A tryptophan sits in a loop of the target, a cupin type-2 domain-containing protein from Pseudomonadota. It shares the binding site with an arginine-bearing strand and a C-terminal tail rich in proline and valine. The binder is a helical minibinder of 81 residues.

Target sequence: MSRLNTRTNAGRLGLTLAAAAALSAFAGLSQAQEAKPHAEASHESQSKKSWQAGLRRTDLLRRDLDVSGREVIQVRVDFEPGVASPKHSHPGVEVAFVLEGTFEYQLEGQSPVTLKAGDSLFIPAGTAHVAKNIGGSNASELATYIVQKGSPLVVPEQ

Starting binder: QEEYTWLDELARSAGGYRAYLLRLARSGQGARMRRIHAVIEEILAAYRRHGDDPEERRLAAELEREFRRIKREVLRAVRRQ

In silico complex, binder last:
């Protein structure tokens, strides 16, 4: 149950189950949040799909460095099949390490590269890039950032 | 450990964006500052209009208001220089 999204019915034994069950589900009123049936994802607009990205980020660590004003951040990023990140940059360097699956990384001004589990890629500070799961299953990367504290970790680009 | 989305990342980073955008504007990169803000607005509008989760739509609308405030503050601060 993810906290930003989330989400349900009171069931009964009954004779004409079909009608009653459909109507009592829901209470977005229920607390915190029983699972609500999702709207059919296949009808999402192209715009929403593009920005939704179908990816999840999980904070793993954050530590100050002994270089003034800098910090190291590690995040695991999980991509559904065929999903690409939005185009973005960071206010510092990134090392991307593929944990599982196959990715294509496109850095601005460079040819695309394909990485598999165990491969690393260095992304220079401020370089716009896209990461895409080009495989048929879920994929994961470990993203390590060395960035200026107080700056936004992710900067959208066009 | 908890999962989060790009929308959540924007929410968590809003204060950092103010300082970053101001730095860009003060360093002669006002065009880039405006482009970044426009992309953020486009992302947030897409979530507000097309999000299938009411909580996501609500968060996106709140962030749209916050980022409009940030843009005004940045532009005002630059004019005072």
């Amino acid at each position: 149950m993810s906290r930003l999204n989330t989400r349900t019915n009171a069931g009964r034994l009954g004779l004409t189950l079909a009608a009653a069950a459909a109507l009592s589900a829901f209470a977005g009123l229920s607390q915190a949040q029983e699972a609500k049936p999702h709207a059919e994802a296949s009808h999402e607009s192209q715009s929403k799909k593009s920005w939704q990205a179908g990816l999840r980020r999980t904070d793993l660590l954050r530590r100050d460095l002994d270089v003034s004003g800098r910090e190291v951040i590690q995040v695991r990023v999980d991509f559904e099949p065929g999903v690409a990140s939005p185009k973005h940059s960071h206010p510092g360097v990134e090392v991307a390490f593929v944990l599982e699956g196959t990715f294509e990384y496109q850095l601005e001004g460079q040819s695309p590269v394909t990485l598999k589990a165990g491969d690393s890629l260095f992304i220079p500070a401020g370089t716009a890039h896209v990461a895409k799961n080009i495989g048929g299953s879920n994929a994961s990367e470990l993203a390590t950032y060395i960035v200026q504290k107080g700056s936004p970790l992710v900067v959208p680009e066009q | 450990q908890e999962e989060y989305t790009w929308l959540d990342e924007l929410a968590r980073s809003a204060g950092g964006y103010r300082a970053y955008l101001l730095r860009l504007a003060r360093s002669g990169q006002g065009a880039r500052m405006r482009r970044i803000h426009a992309v953020i607005e486009e992302i947030l509008a897409a979530y507000r209009r097309h999000g299938d989760d009411p909580e996501e739509r609500r968060l996106a609308a709140e962030l749209e208001r916050e980022f409009r405030r940030i843009k005004r503050e940045v532009l005002r601060a630059v004019r005072r220089q």

Nothing here is measured: both the structures and the effects on binding are computed predictions.

At the start, the binder's N-terminal loop lies along target R56 to D59, its first helix meets the target's tail, and its second helix reaches both the tail and that tryptophan, target W51. Each trial mutates the running best, which is replaced only when a variant is predicted to improve on it.

## Trial 1: position 6

The mutation is W to Q at position 6, in the first helix, where the tryptophan rests against target P86, H88 and V154. Predicted binding strength for this variant is lower than for the running best. The binder can no longer be placed with confidence, probably because a small, polar amide cannot cover the surface that the broad indole ring does.

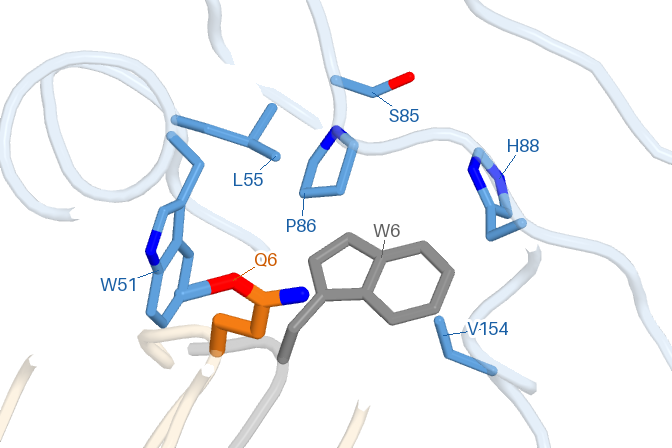
W to Q at position 6, with the old side chain gray, the new one orange, and target residues including W51, P86, H88 and V154 blue. The close-ups each come from a single predicted structure, whose polar contacts are dashed; some don't hold up in repeat predictions, and the text doesn't count them.

## Trial 2: position 4

Y to I at position 4 alters a loop residue that pairs backbone to backbone with target R57, lies against R57, T58 and D59, and hydrogen bonds to D59. If it is applied, binding is predicted to go up, and the mutation is carried forward.

Isoleucine keeps the backbone bond and the packing with target R57 and D59. The pose shifts: binder E2 pairs with the backbone of target D59, and binder E3 gains a salt bridge to target R56 while escaping the like charge of target D78. Binder T5 and W6 lose contact with target R56 and P86, respectively. A beta-branched residue favors an extended backbone, which may help this loop lie along the strand.

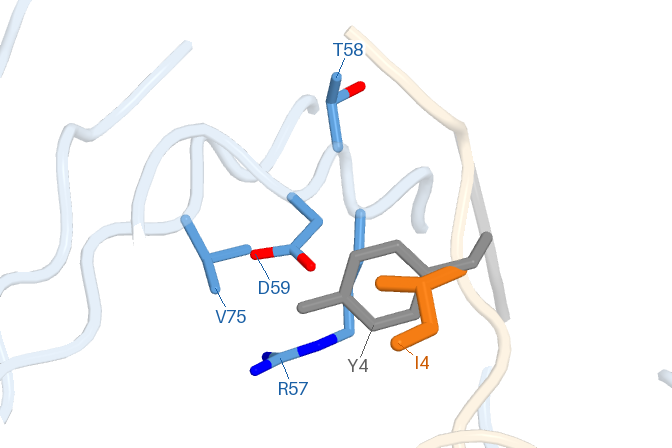
Y to I at position 4, beside target R57, T58 and D59.

## Trial 3: position 47

Y to F at position 47 removes the hydroxyl from a second-helix ring that leans on target K48. With this mutation, the complex is expected to form much less readily. No reliable pose emerges. The hydroxyl may matter, but the packing contact alone does not explain so large an effect.

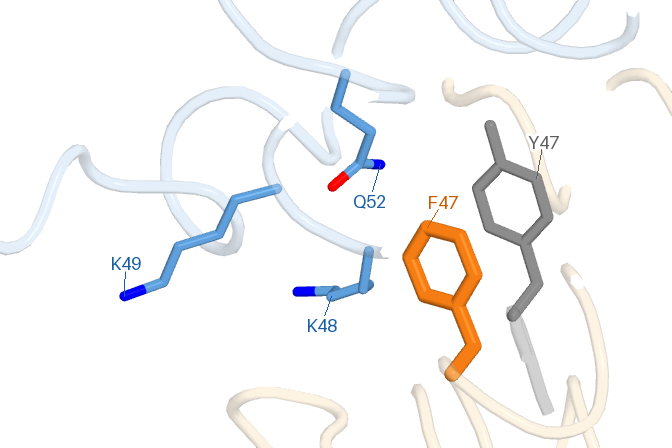
Y to F at position 47, with target K48, K49 and Q52.

## Trial 4: position 9

E to W at position 9 replaces a first-helix glutamate that forms a salt bridge with target R57. If it is made, the binder is predicted to bind far worse. Its placement becomes uncertain. The lost charge pair may contribute, or the bulky indole may simply fit poorly here.

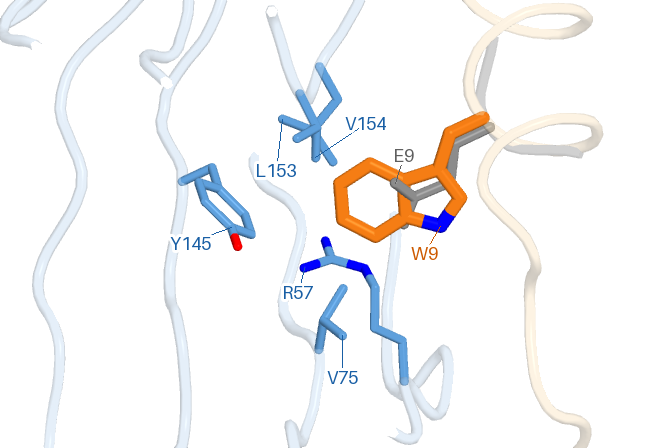
E to W at position 9, laid onto the earlier pose near target R57, L153 and V154.

## Trial 5: position 17

Y to V at position 17 changes a first-helix tyrosine that sits against target P152. Computed binding strength is far lower than for the running best, and the variant has no dependable pose. Aromatic rings stack well on proline, whereas valine is probably too short to reach and is less suited to a helix.

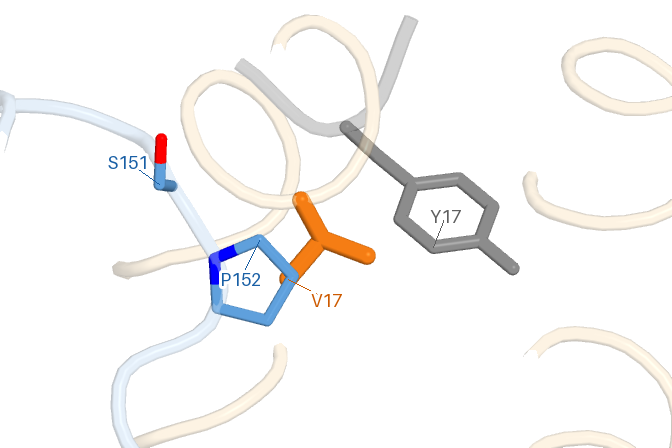
Y to V at position 17, laid onto the earlier pose beside target S151 and P152.

## Trial 6: position 50

H to N at position 50 affects the end of the second helix, where histidine touches and hydrogen bonds to target E44. Modelled binding goes down. In a shifted pose, asparagine only grazes target S45, K48 and K49, which suggests that the smaller side chain cannot maintain the link to target E44.

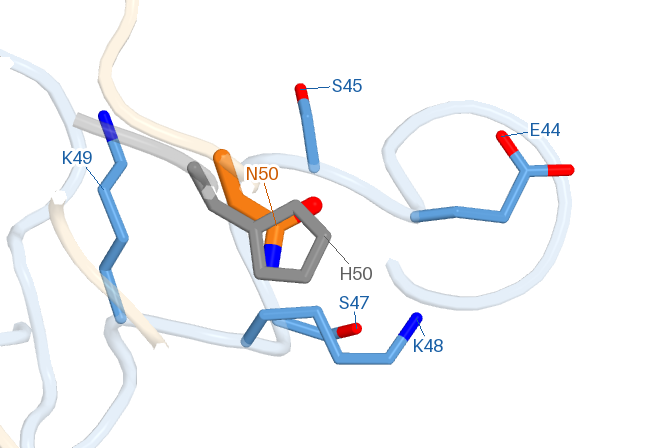
H to N at position 50, with target E44, S45, K48 and K49.

## Trial 7: position 16

G to N at position 16 adds a side chain to a first-helix glycine whose backbone hydrogen bonds to that of target G150. The complex is predicted to form less readily.

Asparagine lies against target G150, S151 and P152, but the backbone bond is gone. Binder Y17 gains a bond to the backbone of target V154, while binder I4 and S13 lose their packing with target R57 and P152, respectively. Glycine probably allows a close approach that a side chain obstructs.

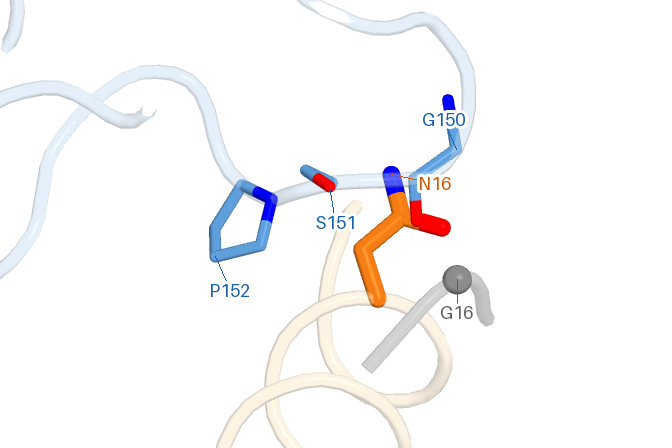
G to N at position 16, beside target G150, S151 and P152.

## Trial 8: position 3

E to I at position 3 replaces the loop glutamate that lies against target R56 and forms a salt bridge with it. The binder is expected to bind much worse, and no trustworthy pose is found. Isoleucine cannot pair with arginine's charge, which may loosen the loop from the strand.

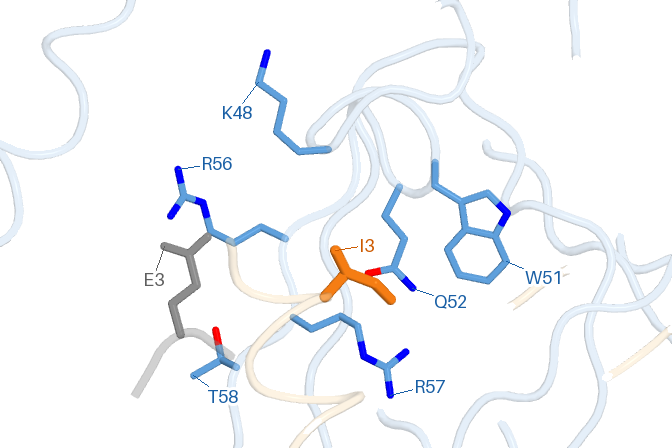
E to I at position 3, laid onto the earlier pose near target R56, R57 and T58.

## Trial 9: position 49

R to Y at position 49 changes a second-helix arginine that is salt-bridged to target E44. In the prediction, binding strength seems lower than for the running best.

Tyrosine finds no lasting partner. As the pose shifts, binder Y17 bonds to the backbone of target V154 and binder R35 meets target Q158, but binder R23 loses its bond to target S151. The gains apparently do not repay the lost polar contacts.

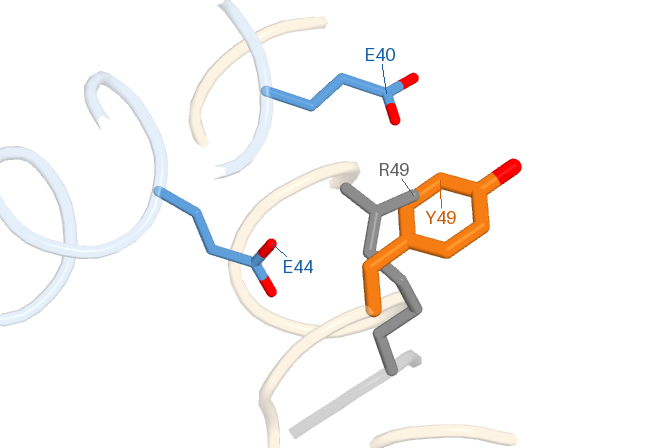
R to Y at position 49, with target E40 and E44.

## Trial 10: position 20

Y to E at position 20 replaces a first-helix ring nestled among target P91, P152 and V155. If it is applied, computed binding drops sharply, leaving the pose unresolved. These partners are all nonpolar, so a carboxylate would likely shed water without finding a compensating charge.

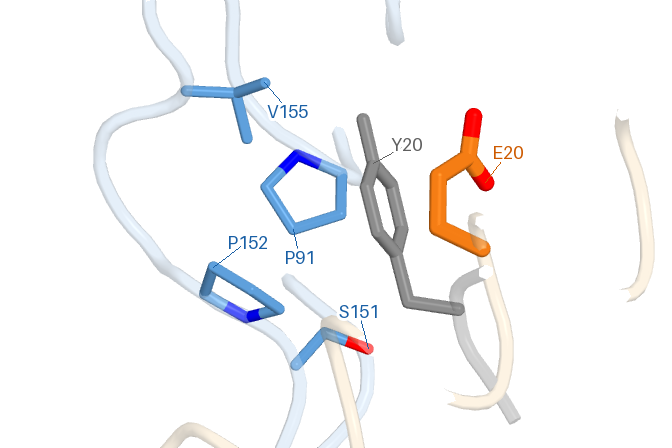
Y to E at position 20, laid onto the earlier pose among target P91, P152 and V155.

## Trial 11: position 42

E to Y at position 42 alters a second-helix residue that only brushes target Q46. The modelled complex forms far less readily, and the binder cannot be placed reliably. So faint an original contact does not account for the loss.

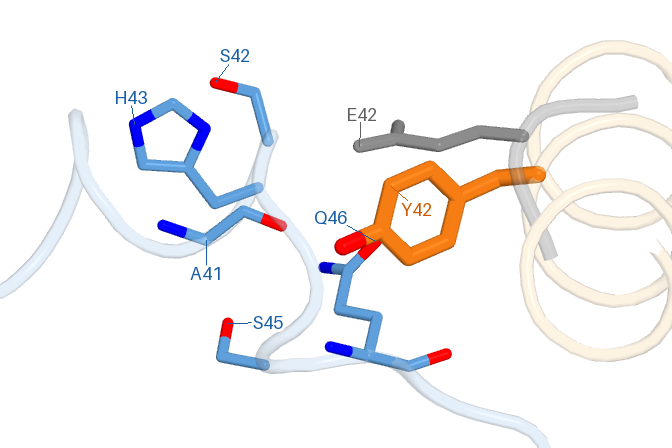
E to Y at position 42, laid onto the earlier pose near target H43, S45 and Q46.

## Trial 12: position 53

D to E at position 53 lengthens an acidic side chain in the loop after the second helix, where it has no persistent target contact. The binder is predicted to bind far worse, with no well-defined pose. Interface contacts offer no explanation, though aspartate may help shape the binder's own loop.

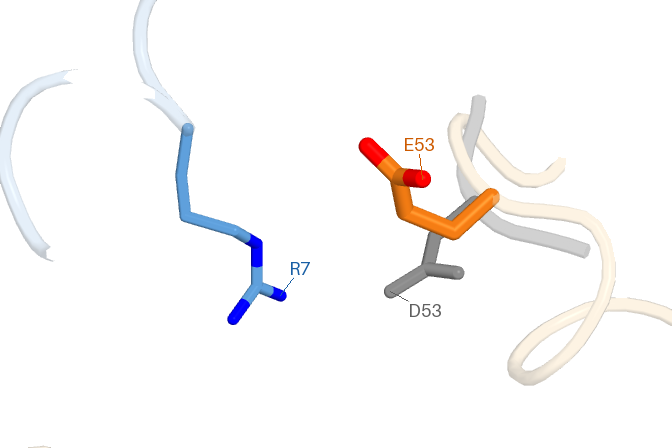
D to E at position 53, laid onto the earlier pose with target R7.

## Trial 13: positions 9 and 52

Two mutations arrive together: E to Y at position 9 and D to E at position 52. Binder E9 forms a salt bridge with target R57, and binder D52, in a loop, forms one with target K48. Predicted binding strength is higher than for the running best, so both are carried forward.

The binder adopts a different pose, and neither position keeps its salt bridge. Binder Y9 presses against target W51, P152 and V154 and hydrogen bonds to the backbone of target L153 and V154, while binder E52 has no stable contact. Tyrosine's smaller ring and terminal hydroxyl may suit this spot in a way tryptophan does not. Still, neither mutation is tested alone, so the gain belongs to the pair.

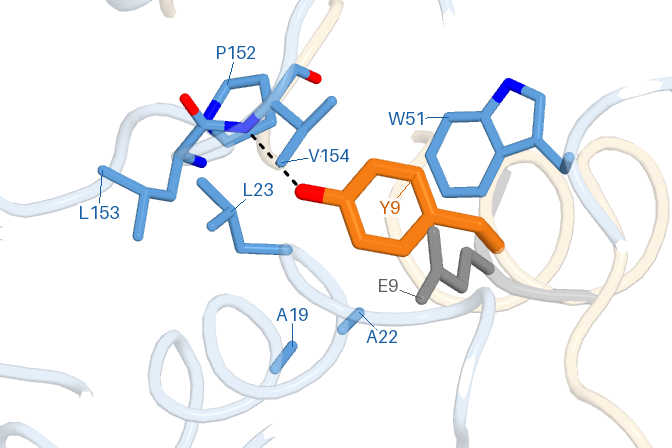
E to Y at position 9, with the old binder laid onto the new pose near target W51, P152, L153 and V154.

## Trial 14: positions 3 and 56

This trial combines E to L at position 3 with E to K at position 56. Binder E3 now rests on target Q52, and binder E56, in the third helix, skims target K49. If both are applied, binding is expected to fall steeply.

The pose shifts, with leucine against target R56, lysine lacking a regular partner, and binder Y17 losing its packing with target V155. Two negative charges are removed and a positive one is added near a basic stretch of the target, which may be unfavorable, but the two effects cannot be separated.

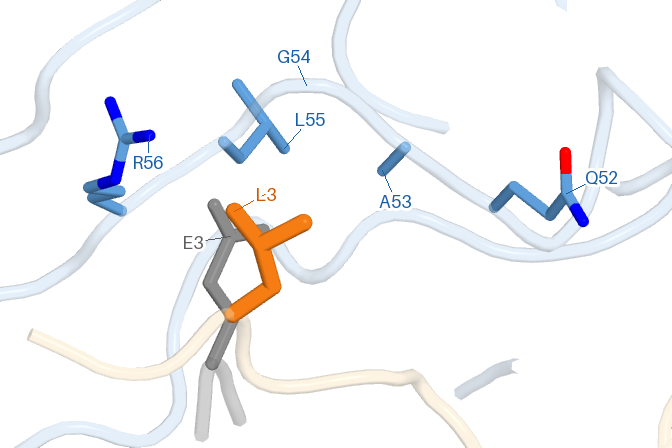
E to L at position 3, with the old binder laid onto the new pose along target Q52 to R56.

## Trial 15: position 32

R to I at position 32 replaces a second-helix arginine that hydrogen bonds to target S89, touches target G126 and bonds to its backbone, and forms a salt bridge with target E157. The complex is predicted to form much less readily, and its geometry becomes uncertain. Isoleucine has neither the charge nor the hydrogen bond donors for this network, which is the likely cause.

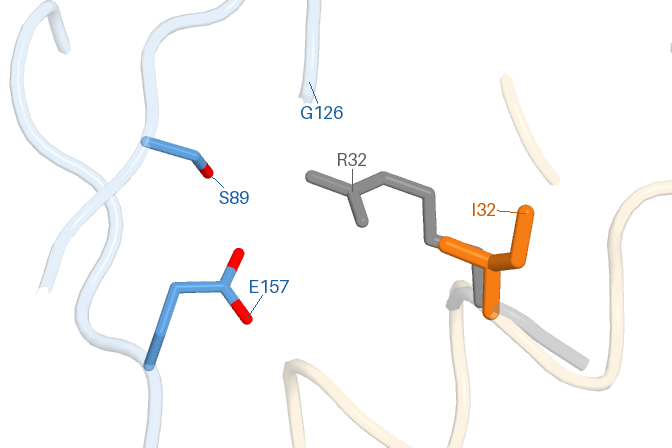
R to I at position 32, laid onto the earlier pose among target S89, G126 and E157.

## Trial 16: position 46

A to G at position 46 removes a methyl group from the second helix, at a spot with no consistent target contact. The binder is predicted to bind better, and the mutation is carried forward. The pose shifts, but glycine finds no regular partner either, so the contacts leave the gain unexplained.

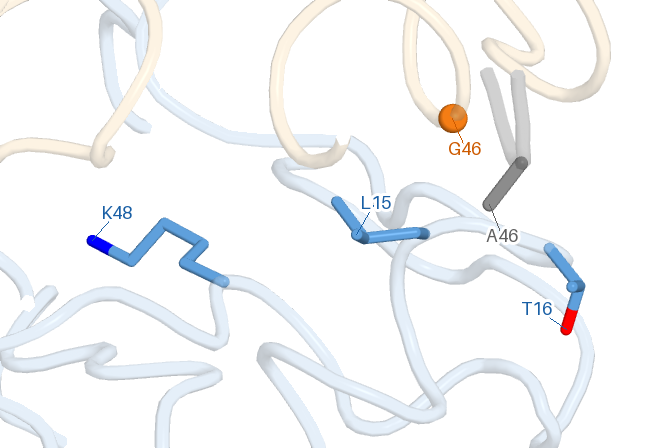
A to G at position 46, with target L15, T16 and K48.

## Trial 17: position 53

D to M at position 53 puts a nonpolar side chain in place of the loop aspartate, which still has no lasting target contact. Computed binding strength is lower than for the running best. The pose shifts, and methionine also fails to engage the target. Since glutamate fares poorly too, the loop may depend on aspartate's short, polar shape.

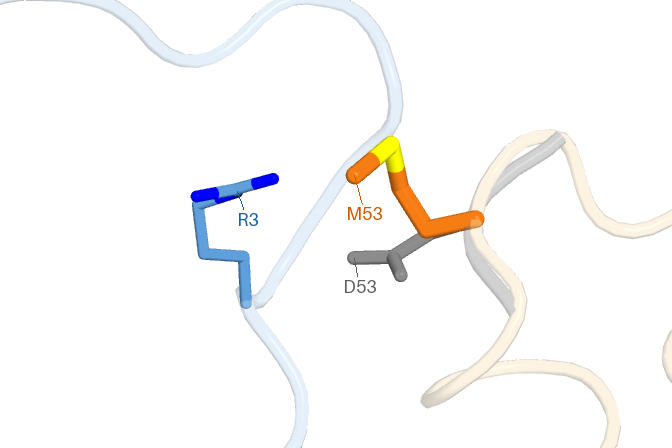
D to M at position 53, with the old binder laid onto the new pose and target R3 shown.

## Trial 18: positions 3 and 13

E to Y at position 3 comes with S to T at position 13. Binder E3 lightly touches target S50, Q52 and A53, and binder S13, in the first helix, grazes target P152. With both applied, predicted binding goes down.

In a shifted pose, tyrosine packs more fully against the same residues, threonine still only grazes target P152, and binder R23 gains a hydrogen bond to target Q148. These contacts do not explain the decline. The lost negative charge or threonine's weaker helix preference could each contribute.

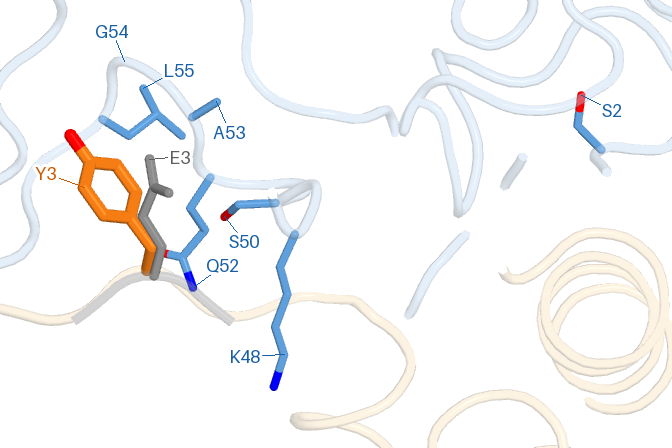
E to Y at position 3, beside target S50, Q52 and A53.

## The resulting design

The best design carries Y to I at position 4, E to Y at position 9, A to G at position 46 and D to E at position 52. It is predicted to bind far better than the starting binder, and its interface is modelled with confidence.

Final binder: QEEITWLDYLARSAGGYRAYLLRLARSGQGARMRRIHAVIEEILAGYRRHGEDPEERRLAAELEREFRRIKREVLRAVRRQ

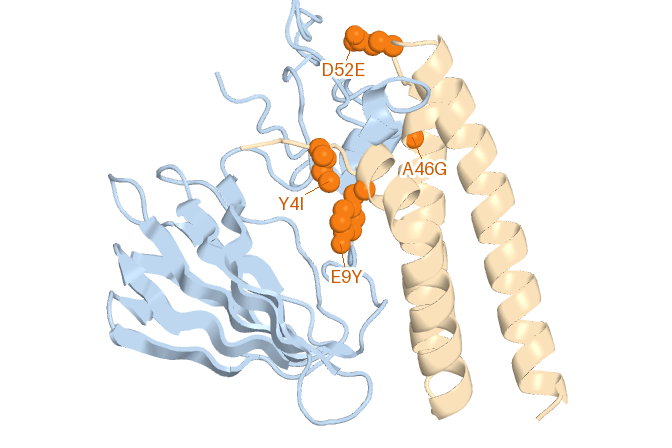
The whole final complex, with the target pale blue, the binder pale orange, and side chains that differ from the start as orange spheres.

## What this target wants

The predictions favor aromatic side chains along the target's nonpolar tail and its neighbors. Binder W6 covers target W51, P86, V154 and P156, and binder Y20 covers target P91 and V155. Binder Y9 and Y17 combine ring packing with hydrogen bonds to the tail's backbone. Binder I36, V39 and I43 add aliphatic packing along the tail, though no trial tests them.

Around this core, the predictions favor arginine at binder position 32, linking target S89, G126 and E157. They also prefer isoleucine to tyrosine at binder position 4, whose backbone ends up bonded to target S50. Glutamate at binder position 3, glycine at 16 and 46, and aspartate at 53 fare better than the alternatives tried, although not always for a visible reason.

The mutations to avoid, by these predictions, are those that trade the rings at binder positions 6, 17 and 20 for smaller or polar groups, put tryptophan at 9, or make 3 or 32 nonpolar. Binder positions 42, 47, 49 and 50 also call for caution, since the substitution tried at each lowers predicted binding in the earlier pose.